The starting design, a nanobody of 118 residues, had no reliably predicted way of sitting on its target, a DUF2624 family protein from Oceanobacillus. Every structure and ranking described here came from computation, and no affinity was measured.

Target sequence, possibly a single domain of the protein: MSVILKEIIKNKMKQLRKEELLYYSNQYGITLTETEAKHILKYIHENDFDIFSLQEIDKLHKKIAEITNHATANKAKNLFLQIITAYGLENYFQ

Starting nanobody sequence: QVQLVESGGGLVQPGGSLRLSCAASGFTLRILDVNWYRQVPGQGLEWVTSISHDGSTNYADSVKGRFTVSRDNPKSTVSLQMNSLKPEDTGVYYCMAYFPFLSELPHWGQGTQVTVSS

Folding the sequences together gives this model.
């Protein structure tokens, strides 16, 4: 069951489109420019990154801060943690 | 993991009112879209109402004007006020929640019984 959830979330990240990122980020109080969204997606899609790796999440957080700012990166990290808690996925992190 | 707990069900006479509550255990509902469904014995699961994370609401025609859904984000609860209840409203009421971009991964409550009978 939880393995299936992990795979669904991984696939959502791989298939994430610029329009979706802009829309959902705005809905959760995270404002991105089109250029910022494009750069974040390029990073996510060009790397075979594991969203459940603490090291890779830290790198993504730093990359988002570099592309945008620390406040925006912190909001994104907080949203991510809320999702992980909602689905009980804490035990999947390495 | 989010666990949703419904409460407020019971036995009520036709024309009466009940207020159902849906609360997240150990988690806030603030960023979730929430729906109410009901299961009538011998029939399928029927959608009743929805309330989005931004507060927008929608209702099934069968309950429009009688039911009101609301959310209290500080308390991490969603409420369903049910007025002018009819025997046809009898069933098990479930709350269901999901993140909008993860609508394929709903969380379901265990349900609360509503019985409308003389």
């Amino acid at each position: 069951m939880s393995v299936i959830l992990k795979e669904i979330i991984k696939n959502k990240m791989k298939q994430l489109r610029k329009e979706e990122l802009l829309y959902y980020s705005n809905q959760y109080g995270i404002t991105l420019t089109e250029t910022e969204a494009k750069h974040i997606l390029k990073y996510i899609h060009e790397n075979d990154f594991d969203i459940f790796s603490l090291q890779e999440i830290d790198k993504l957080h730093k990359k988002i801060a570099e592309i945008t700012n620390h406040a925006t990166a912190n909001k994104a990290k907080n949203l991510f943690l809320q999702i992980i808690t909602a689905y009980g996925l804490e035990n999947y992190f390495q | 993991q989010v666990q949703l707990v419904e409460s407020g069900g019971g036995l009520v006479q036709p024309g009466g009112s009940l207020r159902l509550s849906c609360a997240a255990s150990g988690f806030t509902l603030r960023i979730l879209d929430v729906n109410w469904y009901r299961q009538v014995p011998g029939q399928g699961l029927e959608w009743v109402t929805s309330i989005s994370h931004d507060g927008s609401t929608n209702y099934a025609d069968s309950v429009k004007g009688r039911f009101t859904v609301s959310r209290d984000n500080p308390k991490s609860t969603v409420s369903l006020q049910m007025n002018s209840l009819k025997p046809e409203d009898t069933g098990v009421y479930y709350c269901m929640a999901y993140f909008p971009f993860l609508s394929e991964l709903p969380h379901w409550g265990q349900g609360t019984q509503v019985t409308v009978s003389s």

Residues are numbered sequentially along each chain, without an antibody numbering scheme. Each design was made from the best one so far, called the template, and was ranked against it.

The first design carried Phe101Leu in the binder's CDR3 loop, where the phenylalanine had no assignable partners. It ranked about level with the starting design, which remained the template. A smaller hydrophobic side chain left the nanobody's placement just as uncertain.

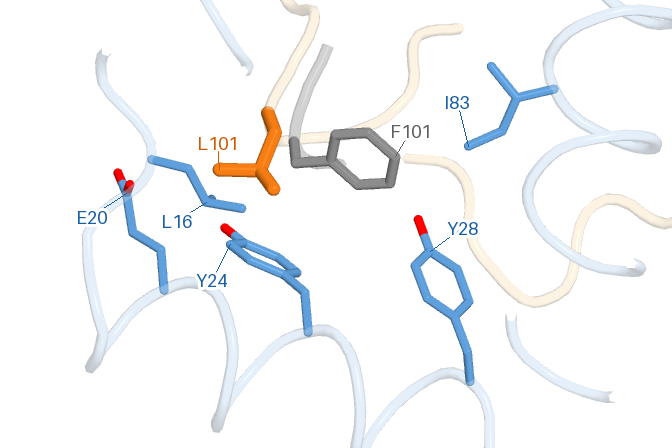
Phe101Leu is shown with the old side chain in gray, the new one in orange and target residues, including Leu16, Tyr24 and Tyr28, in blue. Dashes in these pictures mark polar contacts in a single prediction; the text goes by what most predictions agree on, which may be fewer bonds.

Phe99Arg put a positive charge in place of another CDR3 ring whose contacts were unknown. The design ranked lower. No dependable pose emerged, so the loss of hydrophobic surface was only a possible cause.

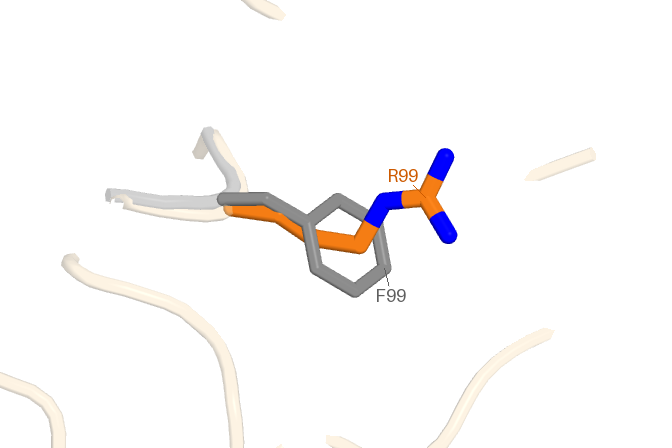
Phe99Arg is shown with the old binder laid onto the new pose and no target residue near enough to draw.

Pro100Val exchanged a CDR3 proline, also without known partners, for a branched side chain. This ranked below the template and gave no trustworthy placement. Proline restricts the backbone, and the loop may have depended on that restraint.

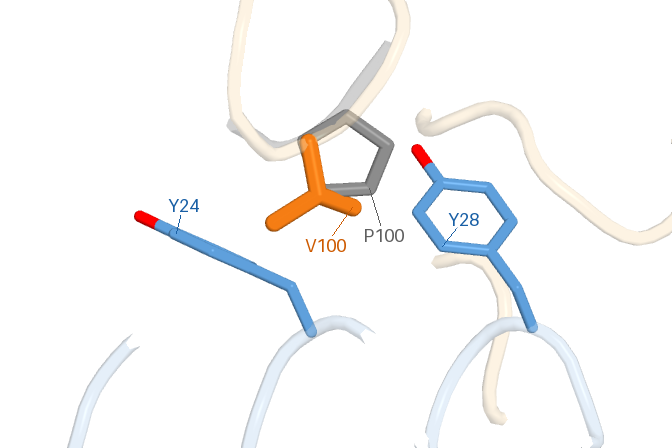
Pro100Val appears with target Tyr24 and Tyr28.

Leu102Asn replaced a CDR3 leucine of undetermined contacts with a polar residue of similar size. The ranking fell. With the pose still unresolved, a preference for a nonpolar side chain could only be inferred.

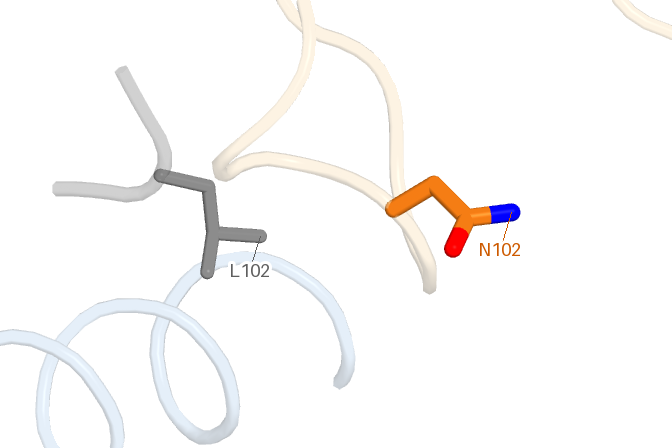
Leu102Asn is shown with the old binder superimposed on the new pose and no target residue within drawing range.

Phe99Asn tested a small, neutral amide at binder position 99, where the ring's partners were still undefined. It ranked lower, again without a credible pose. Both a charged and a neutral polar replacement had now lost ground, which suggested that the hydrophobic ring mattered.

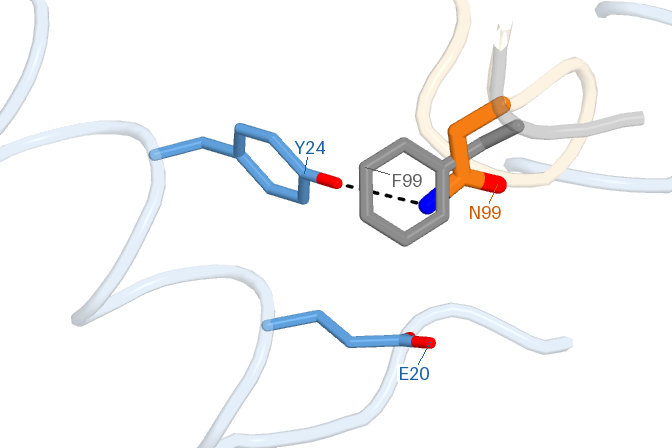
Phe99Asn appears with target Glu20 and Tyr24, with the old binder laid onto the new pose.

Phe101Asp introduced a negative charge in place of a ring with no established contacts. The result was a lower ranking and another uncertain placement. Since leucine had been tolerated here, the charge or polarity of aspartate was a likelier problem than the loss of aromaticity.

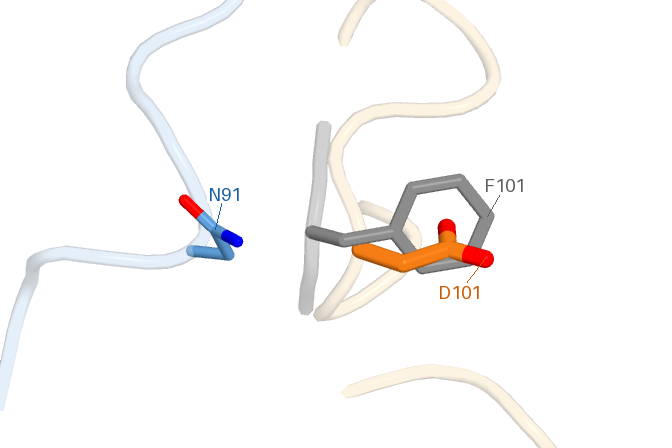
Phe101Asp appears with target Asn91, with the old binder superimposed on the new pose.

Arg30Tyr/His53Phe changed polar residues in CDR1 and CDR2, neither with identifiable partners. The design ranked higher and became the template. It also had a pose clear enough to read: binder Tyr30 lay against target Gln82 and hydrogen-bonded to it, while binder Phe53 rested on target Gln27 and Tyr28. The uncharged rings may have helped seat both loops on the target's helices, but neither replacement could be credited separately.

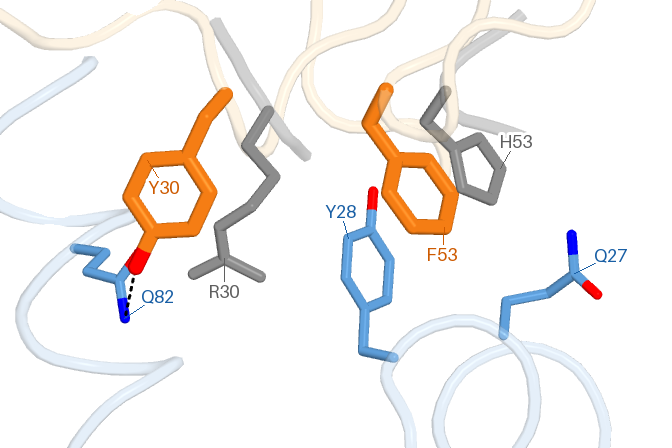
Arg30Tyr/His53Phe is shown with target Gln27, Tyr28 and Gln82.

Phe101Pro removed a ring that, in this template, contacted target Lys12, Leu16 and Tyr24, while its backbone hydrogen-bonded to Lys12. This design ranked far higher and was carried forward. Pro101 touched only target Tyr24, and the binder's neighboring Pro100 lost its close packing on that residue. The reduced contacts did not explain the gain. One possibility was that consecutive prolines held CDR3 in a shape that suited the rest of the site.

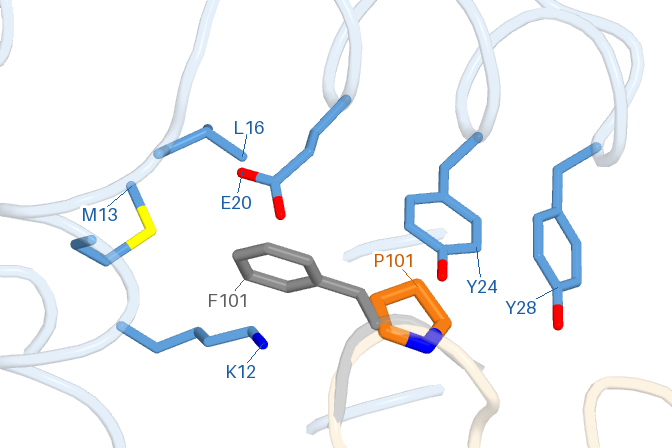
Phe101Pro appears among target residues including Lys12, Leu16, Tyr24 and Tyr28.

Tyr30Phe took the hydroxyl off a CDR1 side chain that by now only grazed target Gln82. The ranking hardly moved, and the template kept its tyrosine. Phe30 packed against Gln82, and the tie suggested that the tyrosine's hydroxyl had been contributing little in this pose.

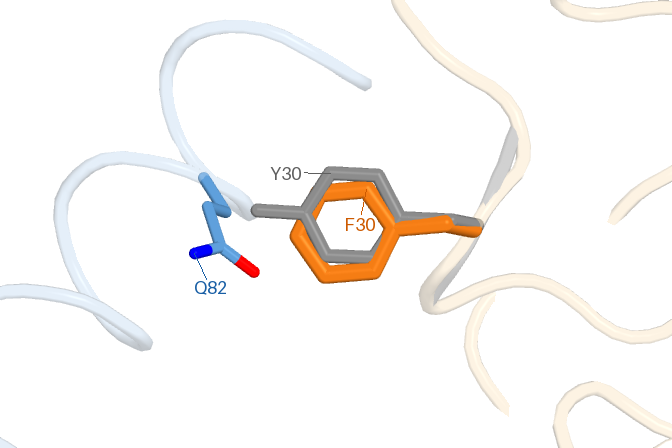
Tyr30Phe is shown beside target Gln82.

Tyr98Leu altered a CDR3 residue that made only glancing contact with target Tyr87. It ranked lower. The nanobody adopted a different pose, with Leu98 against target Ile8 and Lys12. The tyrosine may have supported the loop's shape or orientation, a role that a residue can play with little direct contact to the target.

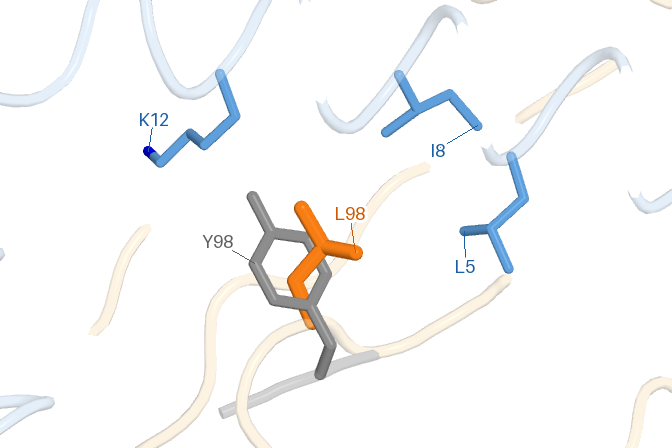
Tyr98Leu appears with target Leu5, Ile8 and Lys12, with the old binder laid onto the new pose.

Leu105Phe enlarged a CDR3 residue that nestled against target Leu5, Ile8 and Tyr87 and made a backbone hydrogen bond to Tyr87. The design ranked about the same and was not kept. Phe105 retained that bond and the contacts with Leu5 and Ile8, but traded packing on Tyr87 for target Met1. Elsewhere, binder Leu32 lost its packing on target Ala86, as did binder Phe99 on target Leu79. Those losses may have offset whatever the larger ring added.

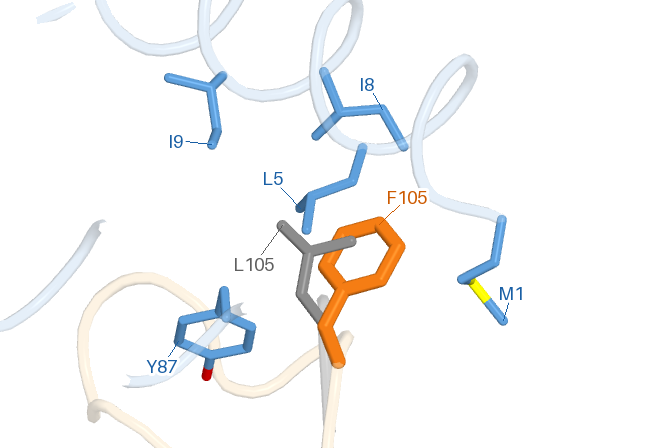
Leu105Phe is shown with target Met1, Leu5, Ile8, Ile9 and Tyr87.

Phe27Ile replaced a CDR1 ring that lay over target Thr85 and Ala86. The ranking was essentially unchanged, so the template stood. Ile27 covered the same residues, suggesting that this patch accepted an aliphatic side chain as readily as an aromatic one.

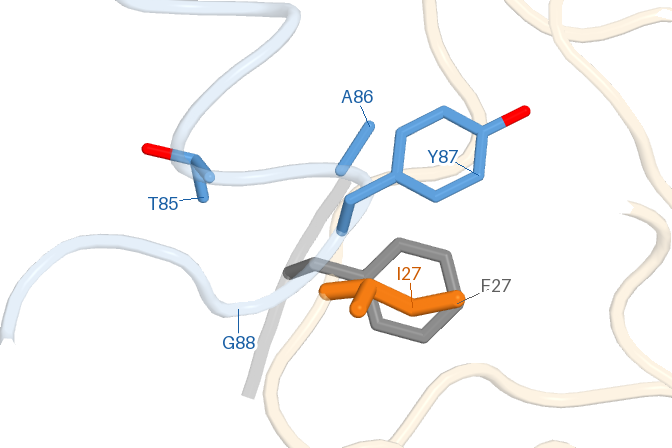
Phe27Ile appears with target Thr85, Ala86, Tyr87 and Gly88.

Tyr30Met/Leu105Gly changed both the tyrosine that skimmed target Gln82 and the leucine that sat against target Leu5, Ile8 and Tyr87. It ranked far lower, and the nanobody could no longer be placed reliably. Glycine removes a side chain and loosens the backbone, which made position 105 the likelier source of trouble, although the methionine's share could not be separated.

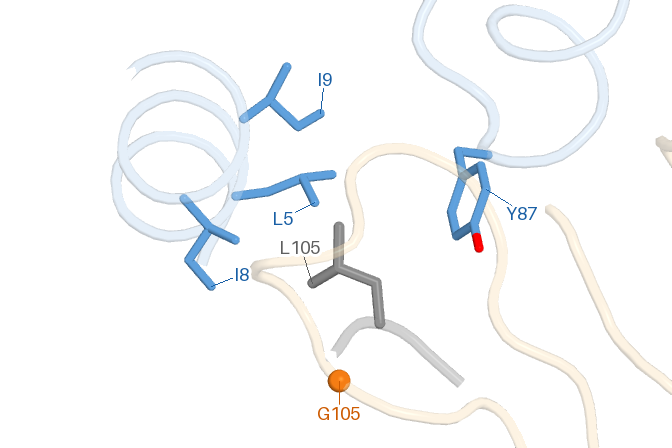
Leu105Gly appears with target Leu5, Ile8, Ile9 and Tyr87, with the variant laid onto the earlier design's pose.

Phe27Val/His107Phe replaced the ring over target Thr85 and Ala86, along with a CDR3 histidine that hydrogen-bonded to the backbone of Ala86 and leaned on target Tyr87. The pair ranked level with the template and was set aside. Val27 kept the old contacts, and Phe107 packed against Ala86 and Tyr87 without the histidine's bond. Binder Val2 gained a backbone-to-backbone hydrogen bond with Ala86, whereas binder Leu32 lost its packing there and binder Phe99 lost its backbone bond to Tyr87. The gains and losses appeared to balance.

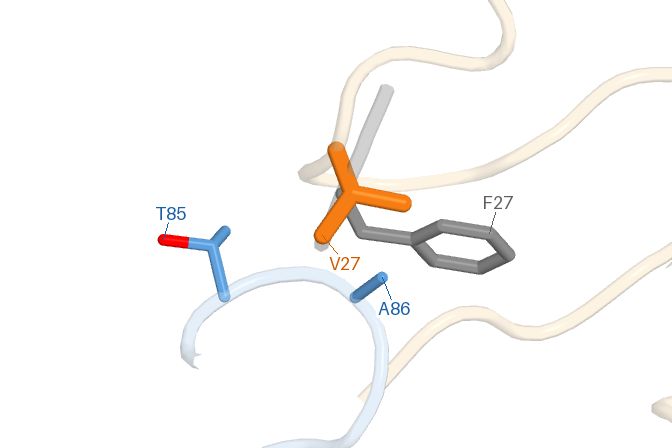
Phe27Val is shown with target Thr85 and Ala86.

Leu32Arg/Pro100Leu altered a CDR1 leucine resting on target Ala86 and a proline that lightly brushed target Tyr24 and Tyr28. The ranking dropped steeply, and no convincing pose remained. Arginine may have brought charge into a nonpolar contact, or losing the proline may have relaxed CDR3, in keeping with the earlier Pro100Val result. This design could not distinguish the two.

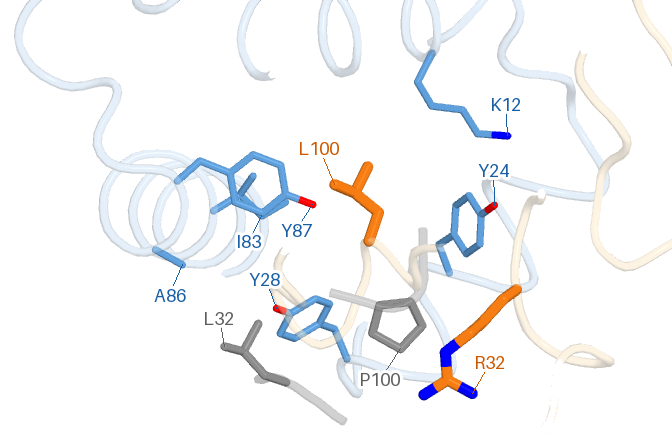
Leu32Arg/Pro100Leu appears among target residues including Tyr24, Tyr28, Ala86 and Tyr87.

Glu104Tyr/His107Val replaced the CDR3 glutamate that formed a salt bridge with target Lys12 and the histidine that engaged target Ala86 and Tyr87. This combination ranked lower. Tyr104 lay against target Ile8 and Val107 still touched Tyr87, but the salt bridge and the histidine's hydrogen bond were gone. The new packing probably did not repay those polar losses, though neither replacement was tested alone.

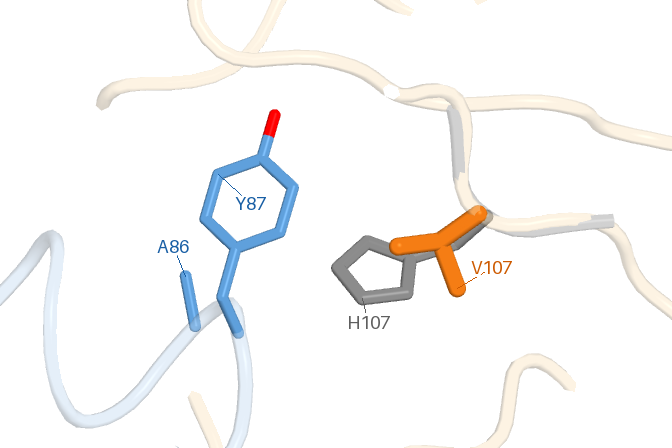
His107Val is shown with target Ala86 and Tyr87.

Tyr30Ser put a short hydroxyl side chain in place of the ring that scarcely reached target Gln82. It ranked higher and became the template. Ser30 hydrogen-bonded to Gln82, probably because its hydroxyl sat at a more suitable distance from the glutamine's amide. Phenylalanine had added packing here without improving the ranking, so a well-placed polar group seemed more useful than bulk.

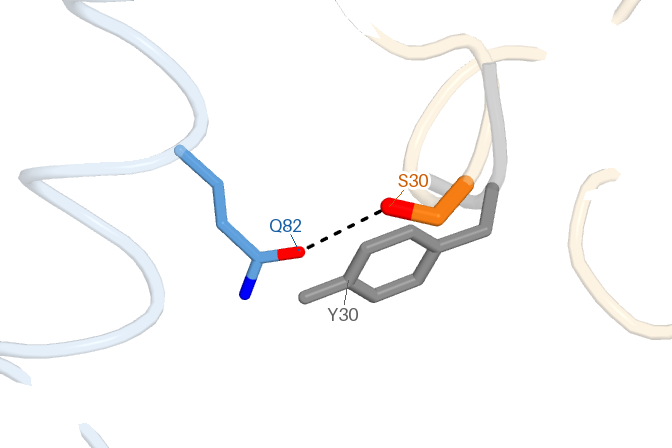
Tyr30Ser appears beside target Gln82.

Pro100Gly/Pro101Lys replaced both CDR3 prolines, the first at the fringe of target Tyr24 and Tyr28 and the second packed against Tyr24. The design ranked far below the template and had no dependable pose. Glycine and lysine allow much more backbone motion than proline, so the result fitted the idea that this loop needed stiffness, although the added charge could also have contributed.

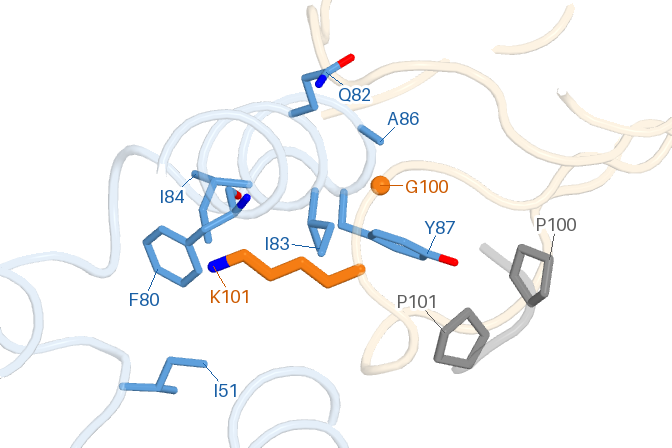
Pro100Gly/Pro101Lys appears with target residues including Gln82, Ile83, Ala86 and Tyr87, with the variant laid onto the earlier design's pose.

The best design overall carried Arg30Ser/His53Phe/Phe101Pro relative to the start. It ranked far higher than the starting nanobody, and its interface was predicted with moderate confidence.

Final nanobody sequence: QVQLVESGGGLVQPGGSLRLSCAASGFTLSILDVNWYRQVPGQGLEWVTSISFDGSTNYADSVKGRFTVSRDNPKSTVSLQMNSLKPEDTGVYYCMAYFPPLSELPHWGQGTQVTVSS

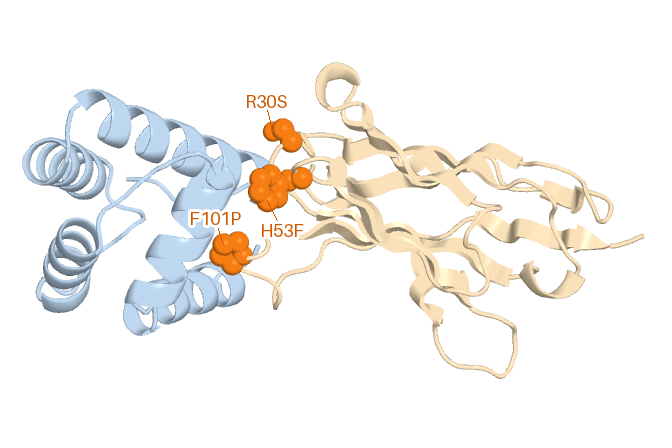
The whole final complex is shown with the target in pale blue, the binder in pale orange and the side chains that differ from the start as orange spheres.

For this target, the predictions favored a binder that covered a largely hydrophobic helical surface and added a few well-placed polar contacts. Binder Ile31 and Phe99 both packed against target Tyr28, Leu79 and Ile83, with backbone hydrogen bonds to Tyr28 and Tyr87, respectively. Target Tyr87 was a hub, contacted by binder Phe99, Leu102, Leu105 and His107. Hydrophobic side chains were favored at binder positions 99 and 102, while position 105 accepted leucine or phenylalanine against target Leu5 and Ile8. Binder position 27 tolerated several nonpolar shapes, and Phe53 supplied a ring against target Gln27 and Tyr28.

The favored polar contacts ran from binder Ser30 to target Gln82, from binder Glu104 to target Lys12, and from binder His107 to the backbone of target Ala86. Prolines at binder positions 100 and 101 and tyrosine at 98 were also preferred, probably for the shape they gave CDR3. The predictions argued against polar or charged replacements at the hydrophobic positions, and against combinations that stripped the side chain from position 105, gave up the polar contacts of both 104 and 107, or made the proline pair flexible.